A protein surface that mixes charged side chains with prolines, aromatic rings and exposed backbone poses a double problem: a binder has to cover the nonpolar parts while giving partners to the polar groups it takes away from water. The target here, an AlpA family phage regulatory protein from Burkholderia, presented such a surface. All structures and effects on binding were computed rather than measured, each verdict resting on how a model judged the predicted interface.

Target sequence: MSTIQGGAKRPKQAAAYIGSGLTTLWSLVKNDPMFPRPFKVGRMTLFYTAELDTYLARKAQGSRV

Starting nanobody: EVQLVESGGGVVQPGGSLRLSCAASGFTISENWMYWYRQAAGIERELIARITDDGNPAYVDSVKGRFTISRDNSENTMYLQMNSLRAEDTGLYYCAKAAERPYGDGSLDIWGQGTLVTVSS

Backbone model:
Amino acid sequence: MSTIQGGAKRPKQAAAYIGSGLTTLWSLVKNDPMFPRPFKVGRMTLFYTAELDTYLARKAQGSRV
Amino acid sequence: EVQLVESGGGVVQPGGSLRLSCAASGFTISENWMYWYRQAAGIERELIARITDDGNPAYVDSVKGRFTISRDNSENTMYLQMNSLRAEDTGLYYCAKAAERPYGDGSLDIWGQGTLVTVSS
């Protein structure tokens, strides 16, 4: 049984998913130690949707008003 | 055998400095994302710093400007230079290795035993 749940997103899709532009996505990868590591399949760079969800949940916890 | 061994902890006064080491065996540090965590008594481990396989460091806000992560690939060792230490920096410091991708779950999969840092006034 596969352990991967949900899909993976290409960089533009990942940026849109977290509500950012592509430049901000790569800035988060570079500068936020909590941001998930991308992975490669062949020449494609991908982000697991579940890991983006975990990141957003952690960020919301720290930023609640 | 895959291992991480932290060292360099000790007792320092506020404002002091320490340099921690994380010696790796069984894998190559420069092929991995590597992390520093710390844990004060009674609370969960806290991520403090990360270095990518490309050598790009990142820090949480509480240590930015005071801590510097680096590595020496010829020694297969990662470092944490800690300056301007405060009482709230007291805790056990761990290094960790990211799980393999794409088939891992994105969690950290190898931890050291920790090295104790005590900042006392």

Numbering runs sequentially along each chain, not by an antibody scheme. At the start, the binder's W33, in CDR1, lay against target R37 and P38, and framework L47 covered target P33 and M34. In CDR2, R50, N56 and A58 met the target stretch from V29 to P33, while D53 formed a salt bridge with target R37. In CDR3, R101 and P102 reached target R37, F39, Y48 and E51. Each new design was made from, and compared with, the best design so far.

The model said that W33D+P102W weakened the interface. Binder W33 had covered target R37 and P38, and P102 had rested on target F39. Aspartate offers little nonpolar surface, and tryptophan needs far more room than proline, so either could have been responsible. No reliable pose emerged, and the starting design stayed.

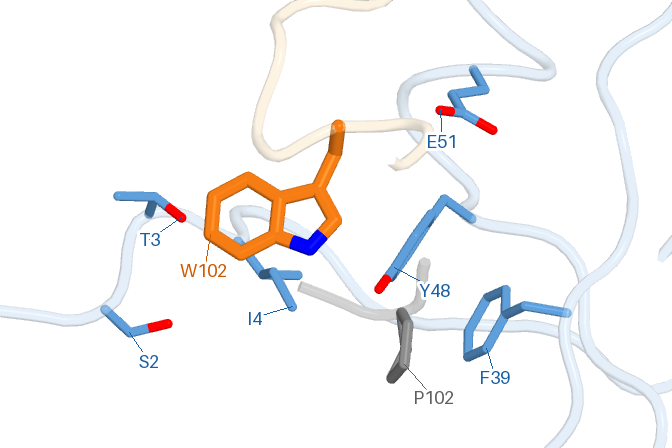
P102W overlaid on the earlier pose near target F39, Y48 and E51, with the old side chain gray, the new one orange and target residues blue. These views use one predicted model apiece and draw its polar contacts as dashes; only those that persist from model to model count as bonds in the text.

The predicted consequence of T52M+E100D+D105Y was stronger binding. In CDR3, D105 had grazed the like-charged target E51, whereas Y105 packed against target Y48 and A50. Binder M52 brushed target V29 and K30, position 100 still had no steady contact, and binder A98 and A99 engaged target R37. Trading possible repulsion for aromatic packing plausibly helped, though no mutation was tested alone. All three were carried forward.

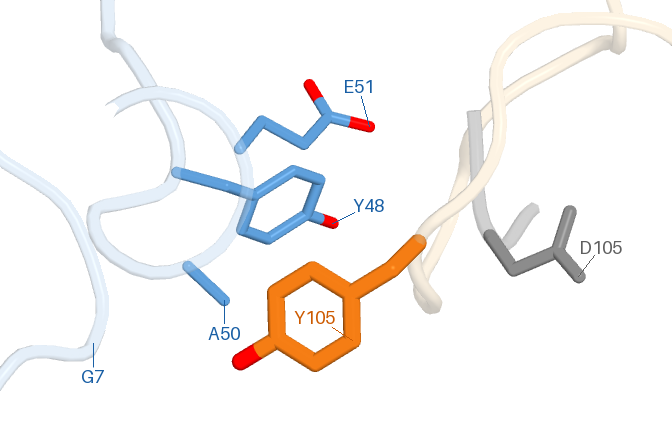
D105Y beside target Y48, A50 and E51.

Carrying R50Y+N56E+A58T, the binder was predicted to be greatly impaired, and it could not be placed with confidence. Its R50 had hydrogen-bonded to the backbone of target V29 and K30, N56 to that of K30, and A58 had fitted against target N31 and P33. Tyrosine cannot reproduce arginine's spread of hydrogen-bond donors, one possible cause among these CDR2 changes.

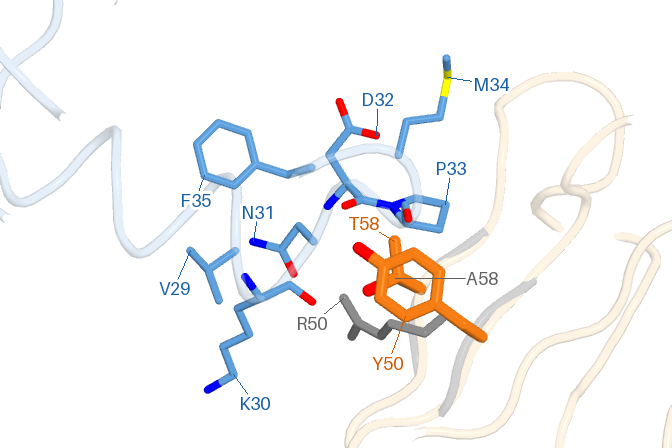
R50Y and A58T overlaid on the earlier pose, along target V29 to F35.

Incorporating N56D+R101Y was expected to reduce affinity sharply. Binder R101 had paired with target E51, bonded to the backbone of target R37 and lain against target F39 and Y48. Tyrosine can pack but cannot form that salt bridge. With no dependable pose, and N56 altered beside target K30, the blame could not be divided.

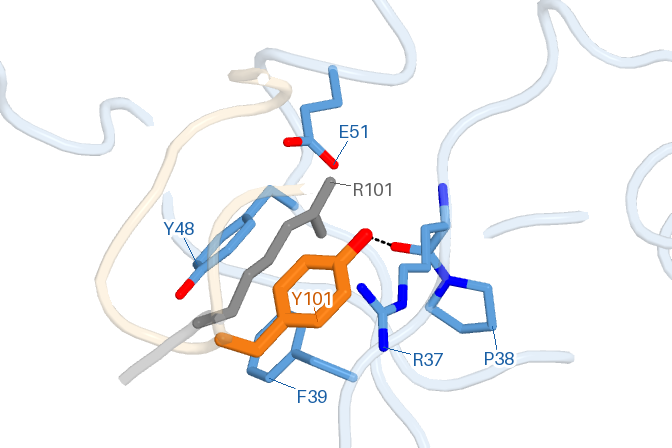
R101Y among target R37, P38, F39, Y48 and E51.

For the variant Y35Q+R101K+Y105F, the computed verdict was destabilizing for binding. K101 kept the positive charge but none of arginine's steady contacts, suggesting that charge alone was insufficient there. F105 left target Y48 and A50 and only skimmed E51, while Q35 lost the tyrosine's light touch on target P33 and R37.

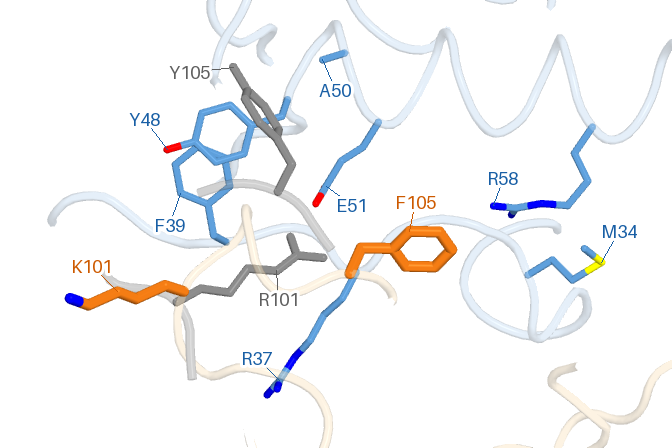
R101K and Y105F with target R37, F39, Y48, A50 and E51.

According to the model, W33Q+P57Y+Y103F greatly weakened the interface, leaving no trustworthy pose. Binder P57 and Y103 had only grazed target K30 and Y48, respectively. Losing the broad W33 ring over target R37 and P38 was the more obvious cost, although replacing a proline could also have loosened CDR2.

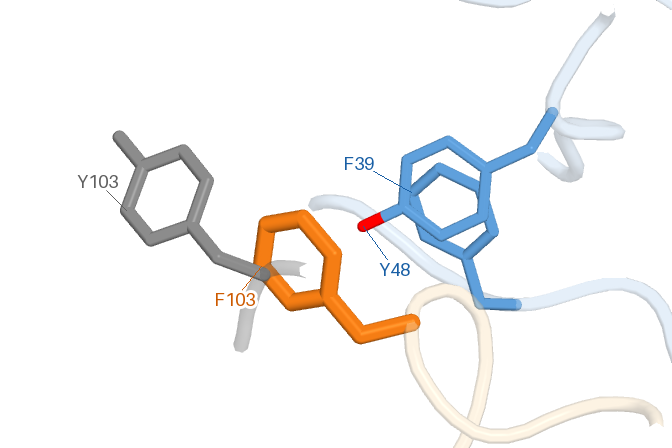
Y103F overlaid on the earlier pose near target F39 and Y48.

The modelled consequence of N56E+A58Y+G106R was much weaker binding, with the binder's placement uncertain. Its small A58 had sat against target N31 and P33, where a tyrosine might not fit. G106 had bonded through its backbone to target E51, a geometry that a side chain could disturb, and N56E altered the partner of target K30.

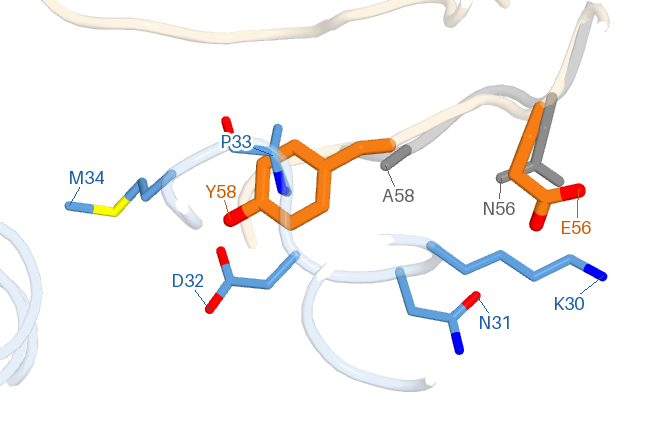
A58Y and N56E overlaid on the earlier pose, along target K30 to M34.

With W33D+R50Q+Y103M, the binder was severely impaired in predicted binding and found no convincing pose. This design removed both the tryptophan over target R37 and P38 and the arginine that reached the backbone of target V29 and K30. The shorter replacements probably could not do those jobs. Binder Y103 had made little contact.

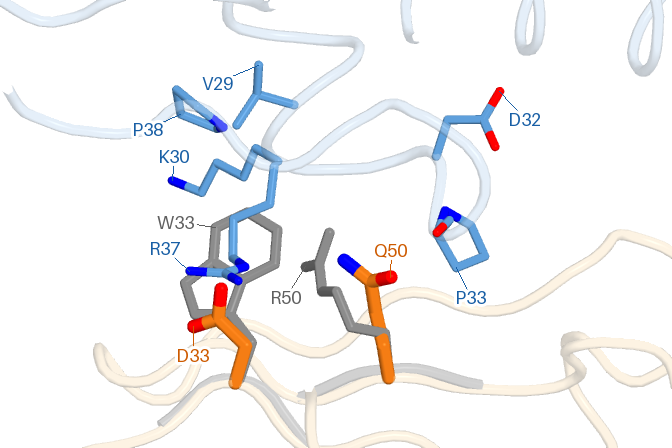
R50Q and W33D overlaid on the earlier pose near target V29, K30, R37 and P38.

Introducing R50Y+R101V+G106H was predicted to cut affinity steeply. Both binder arginines had donated hydrogen bonds to the target backbone, and R101 and G106 had held target E51. Valine offers neither reach nor side-chain donors, a plausible handicap, but no credible pose was available to confirm it.

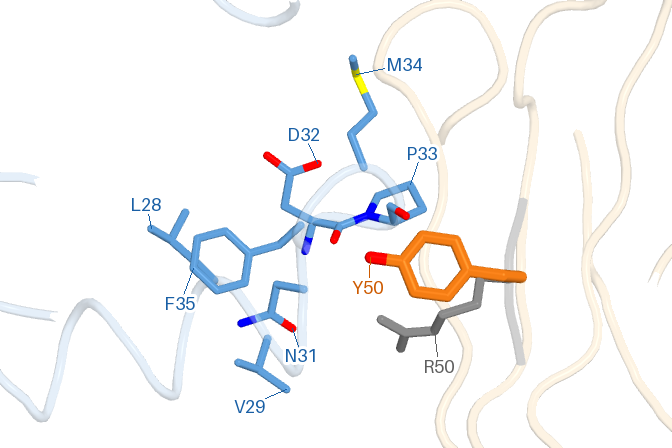
R50Y overlaid on the earlier pose near target V29, N31 and P33.

The change W33M+N56Y was judged strongly destabilizing for modelled binding, and the complex was left poorly defined. Methionine is nonpolar but lacks the flat face that W33 had presented to target R37 and P38, so shape may have mattered. The bulky tyrosine introduced beside target K30 could also have contributed.

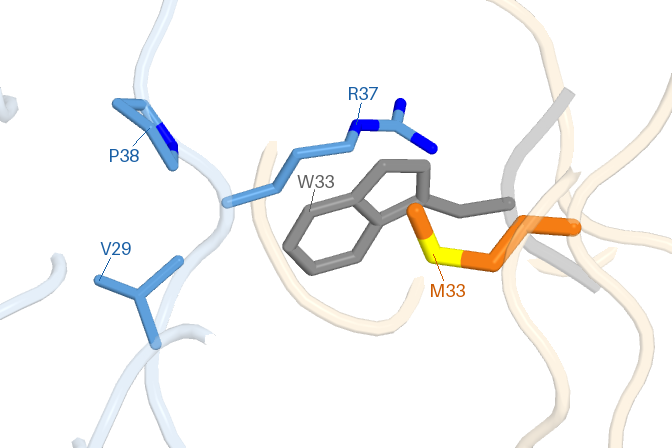
W33M with target V29, R37 and P38.

The model indicated that N56Q+R101E+S107Y weakened the interface. Binder Q56 still leaned on target K30 but lost the hydrogen bond, and Y107 lost serine's faint contact with target R37. E101 held no steady contact, as might be expected of an acid replacing the partner of target E51.

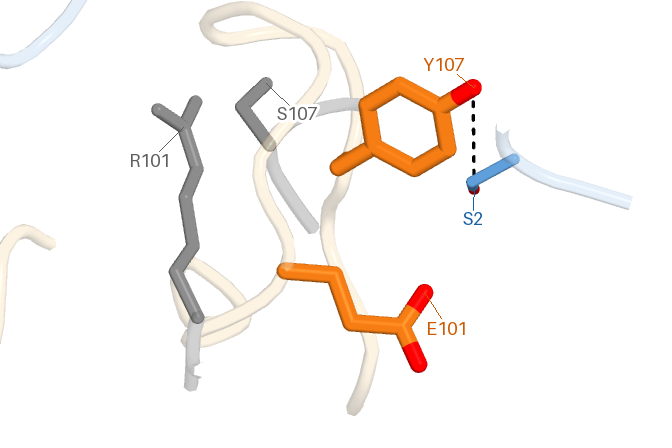
R101E and S107Y with target S2, the old binder overlaid on the new pose.

The computed result of D100E+P102D+G106E was weakened binding. Binder E106 lost glycine's backbone bond to target E51, D102 moved from grazing target Y48 to grazing K40, and position 100 stayed unengaged. Added negative charge may have pushed CDR3 away from target E51, and new packing of binder Y103 on target V41 did not compensate.

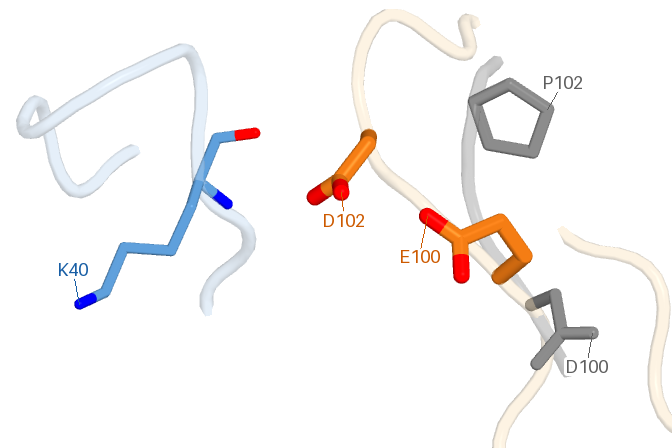
P102D and D100E with target K40.

Carrying I29L+L108H, the binder improved in predicted binding. Neither position made steady target contact before or after, but the pose shifted: binder P102 settled against target Y48, A98 and R101 stopped packing on target R37, and R101's charge no longer lay close to that arginine. Reduced repulsion may have helped, though the contacts did not explain how the mutations caused the shift. Both were kept.

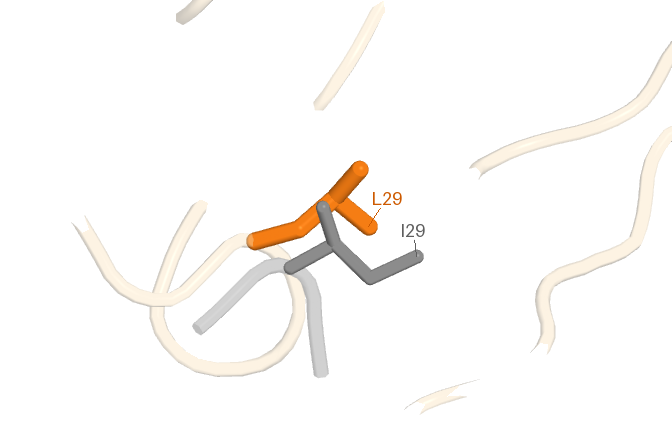
I29L, with no target residue near enough to be drawn.

Incorporating R50K+P102M+Y103F was expected to lower affinity greatly. Binder K50 kept the bond to the backbone of target V29 but lost that to K30, consistent with lysine's single amino group spanning less than arginine's forked tip. M102 only brushed target Y48, and F103 lost a backbone bond that Y103 had by then formed with target E51.

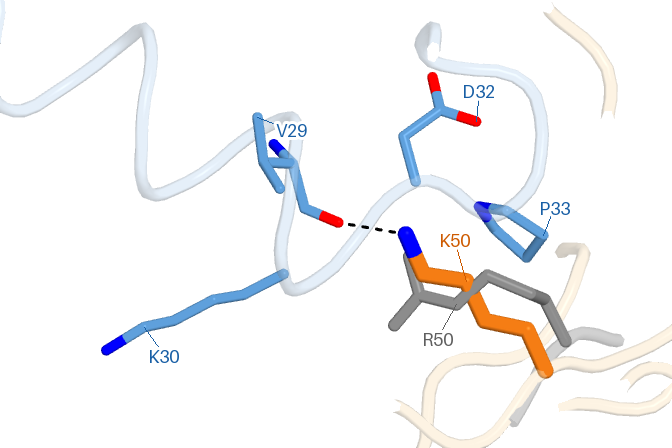
R50K beside target V29, K30, D32 and P33.

For Y59F+Y103V+G104L, the predicted verdict was neutral for binding, and the best design so far stayed. Binder F59 skimmed target N31 and P33 as tyrosine had, while V103 and L104 made only light contacts, including with target I4. The backbone bond from position 103 to target E51 disappeared, suggesting that it was dispensable or offset, perhaps by renewed packing of binder N56 on target K30.

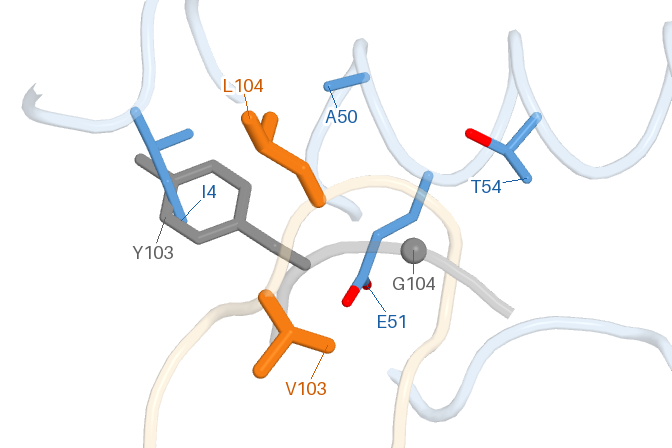
Y103V and G104L near target I4, A50, E51 and T54.

The model said that N32Y+N56G+A98P strengthened the interface. In CDR1, Y32 lightly touched target R37, and neighbouring E31 gained a backbone hydrogen bond to it. Binder P98 lost a faint contact with that arginine, and G56 gave up the bond to target K30. That bond was evidently not essential, so earlier losses involving position 56 may have reflected unsuitable side chains or accompanying mutations. All three mutations were carried forward.

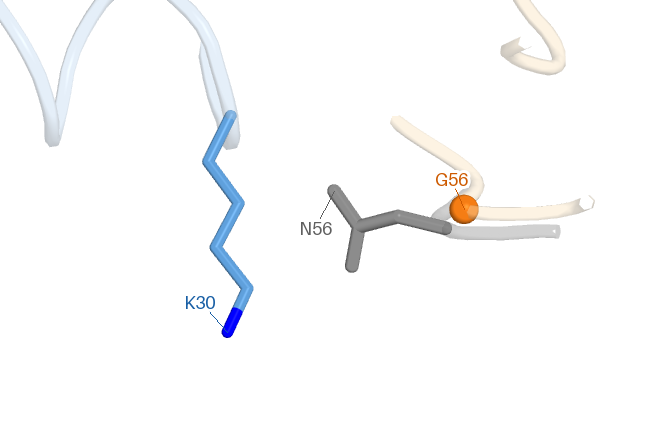
N56G beside target K30.

The predicted consequence of Y35K+R50F was far weaker binding, without a reliable pose. Phenylalanine could in principle cover target P33, but its side chain cannot donate R50's hydrogen bonds to target V29 and K30. Binder K35 also introduced a charge where tyrosine had grazed that proline.

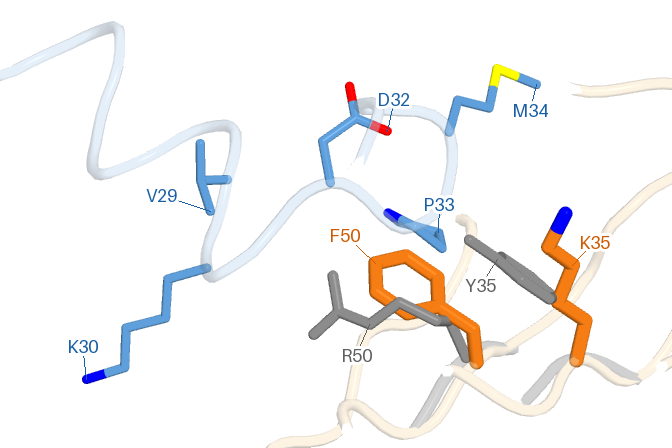
R50F and Y35K overlaid on the earlier pose near target V29, K30 and P33.

Bearing A58Y+Y59M+R101W, the binder was heavily impaired in computed binding and could not be confidently positioned. Tryptophan could not replace R101's salt bridge to target E51, and tyrosine at binder position 58 again risked crowding target N31 and P33, which Y59 had only brushed.

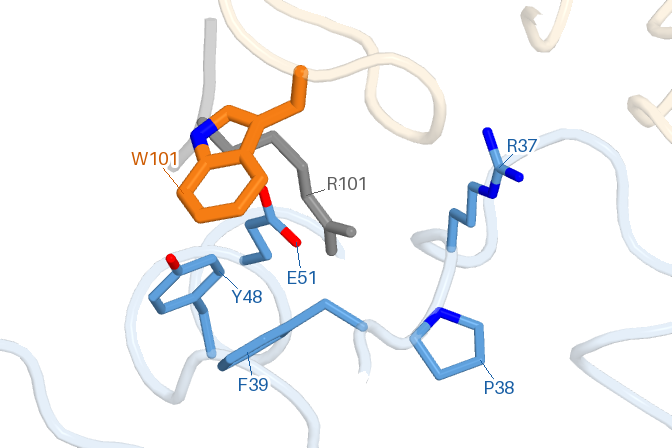
R101W overlaid on the earlier pose among target R37, P38, F39, Y48 and E51.

Introducing Y32W+D53E+Y103F was predicted to reduce affinity. Binder E53 preserved the salt bridge with target R37, but W32 lost touch with that residue and binder E31 lost its backbone bond to it. F103 no longer bonded to target E51. A poorer fit around target R37 was one possible explanation.

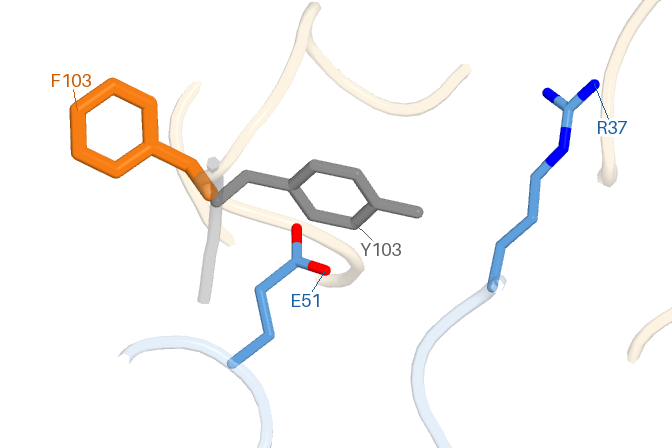
Y103F with target R37 and E51.

The best design overall carried I29L+N32Y+T52M+N56G+A98P+E100D+D105Y+L108H. It was predicted to bind far better than the starting nanobody, although confidence in its modelled interface was only moderate.

Final sequence: EVQLVESGGGVVQPGGSLRLSCAASGFTLSEYWMYWYRQAAGIERELIARIMDDGGPAYVDSVKGRFTISRDNSENTMYLQMNSLRAEDTGLYYCAKPADRPYGYGSHDIWGQGTLVTVSS

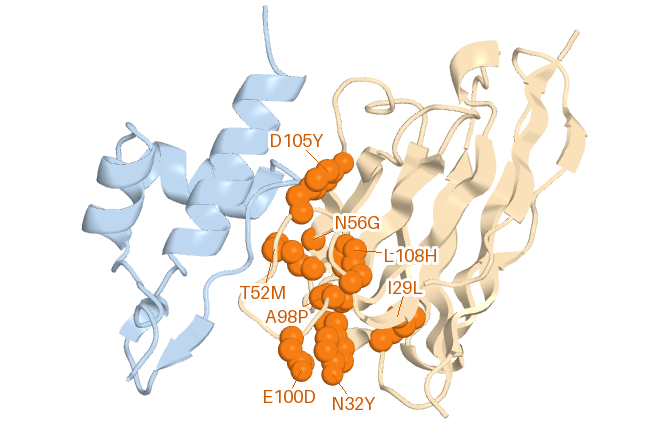
The whole final complex, with the target pale blue, the binder pale orange and side chains that differ from the start as orange spheres.

Against this target, the predictions favored keeping three binder side chains: a broad aromatic W33 over target V29 and P36 to P38; R50, donating hydrogen bonds to the backbone of target V29 and K30; and R101, combining backbone bonds, packing on target F39 and Y48, and a salt bridge to target E51. Every design that replaced one of them fared worse, even with lysine for arginine, though always alongside other mutations.

Around them, the favored binder had a small A58 and nonpolar L47 at target P33, acidic D53 and E44 opposite target R37 and R58 respectively, and a compact P102 against target Y48 and E51. Its aromatic Y105 ended up on target M34 and R58. The predictions disfavored designs with more bulk at binder position 58, acids at 101 or 102, or a side chain in place of G106. The gains came from mutations at the edge of the interface or outside it, with the central side chains left in place.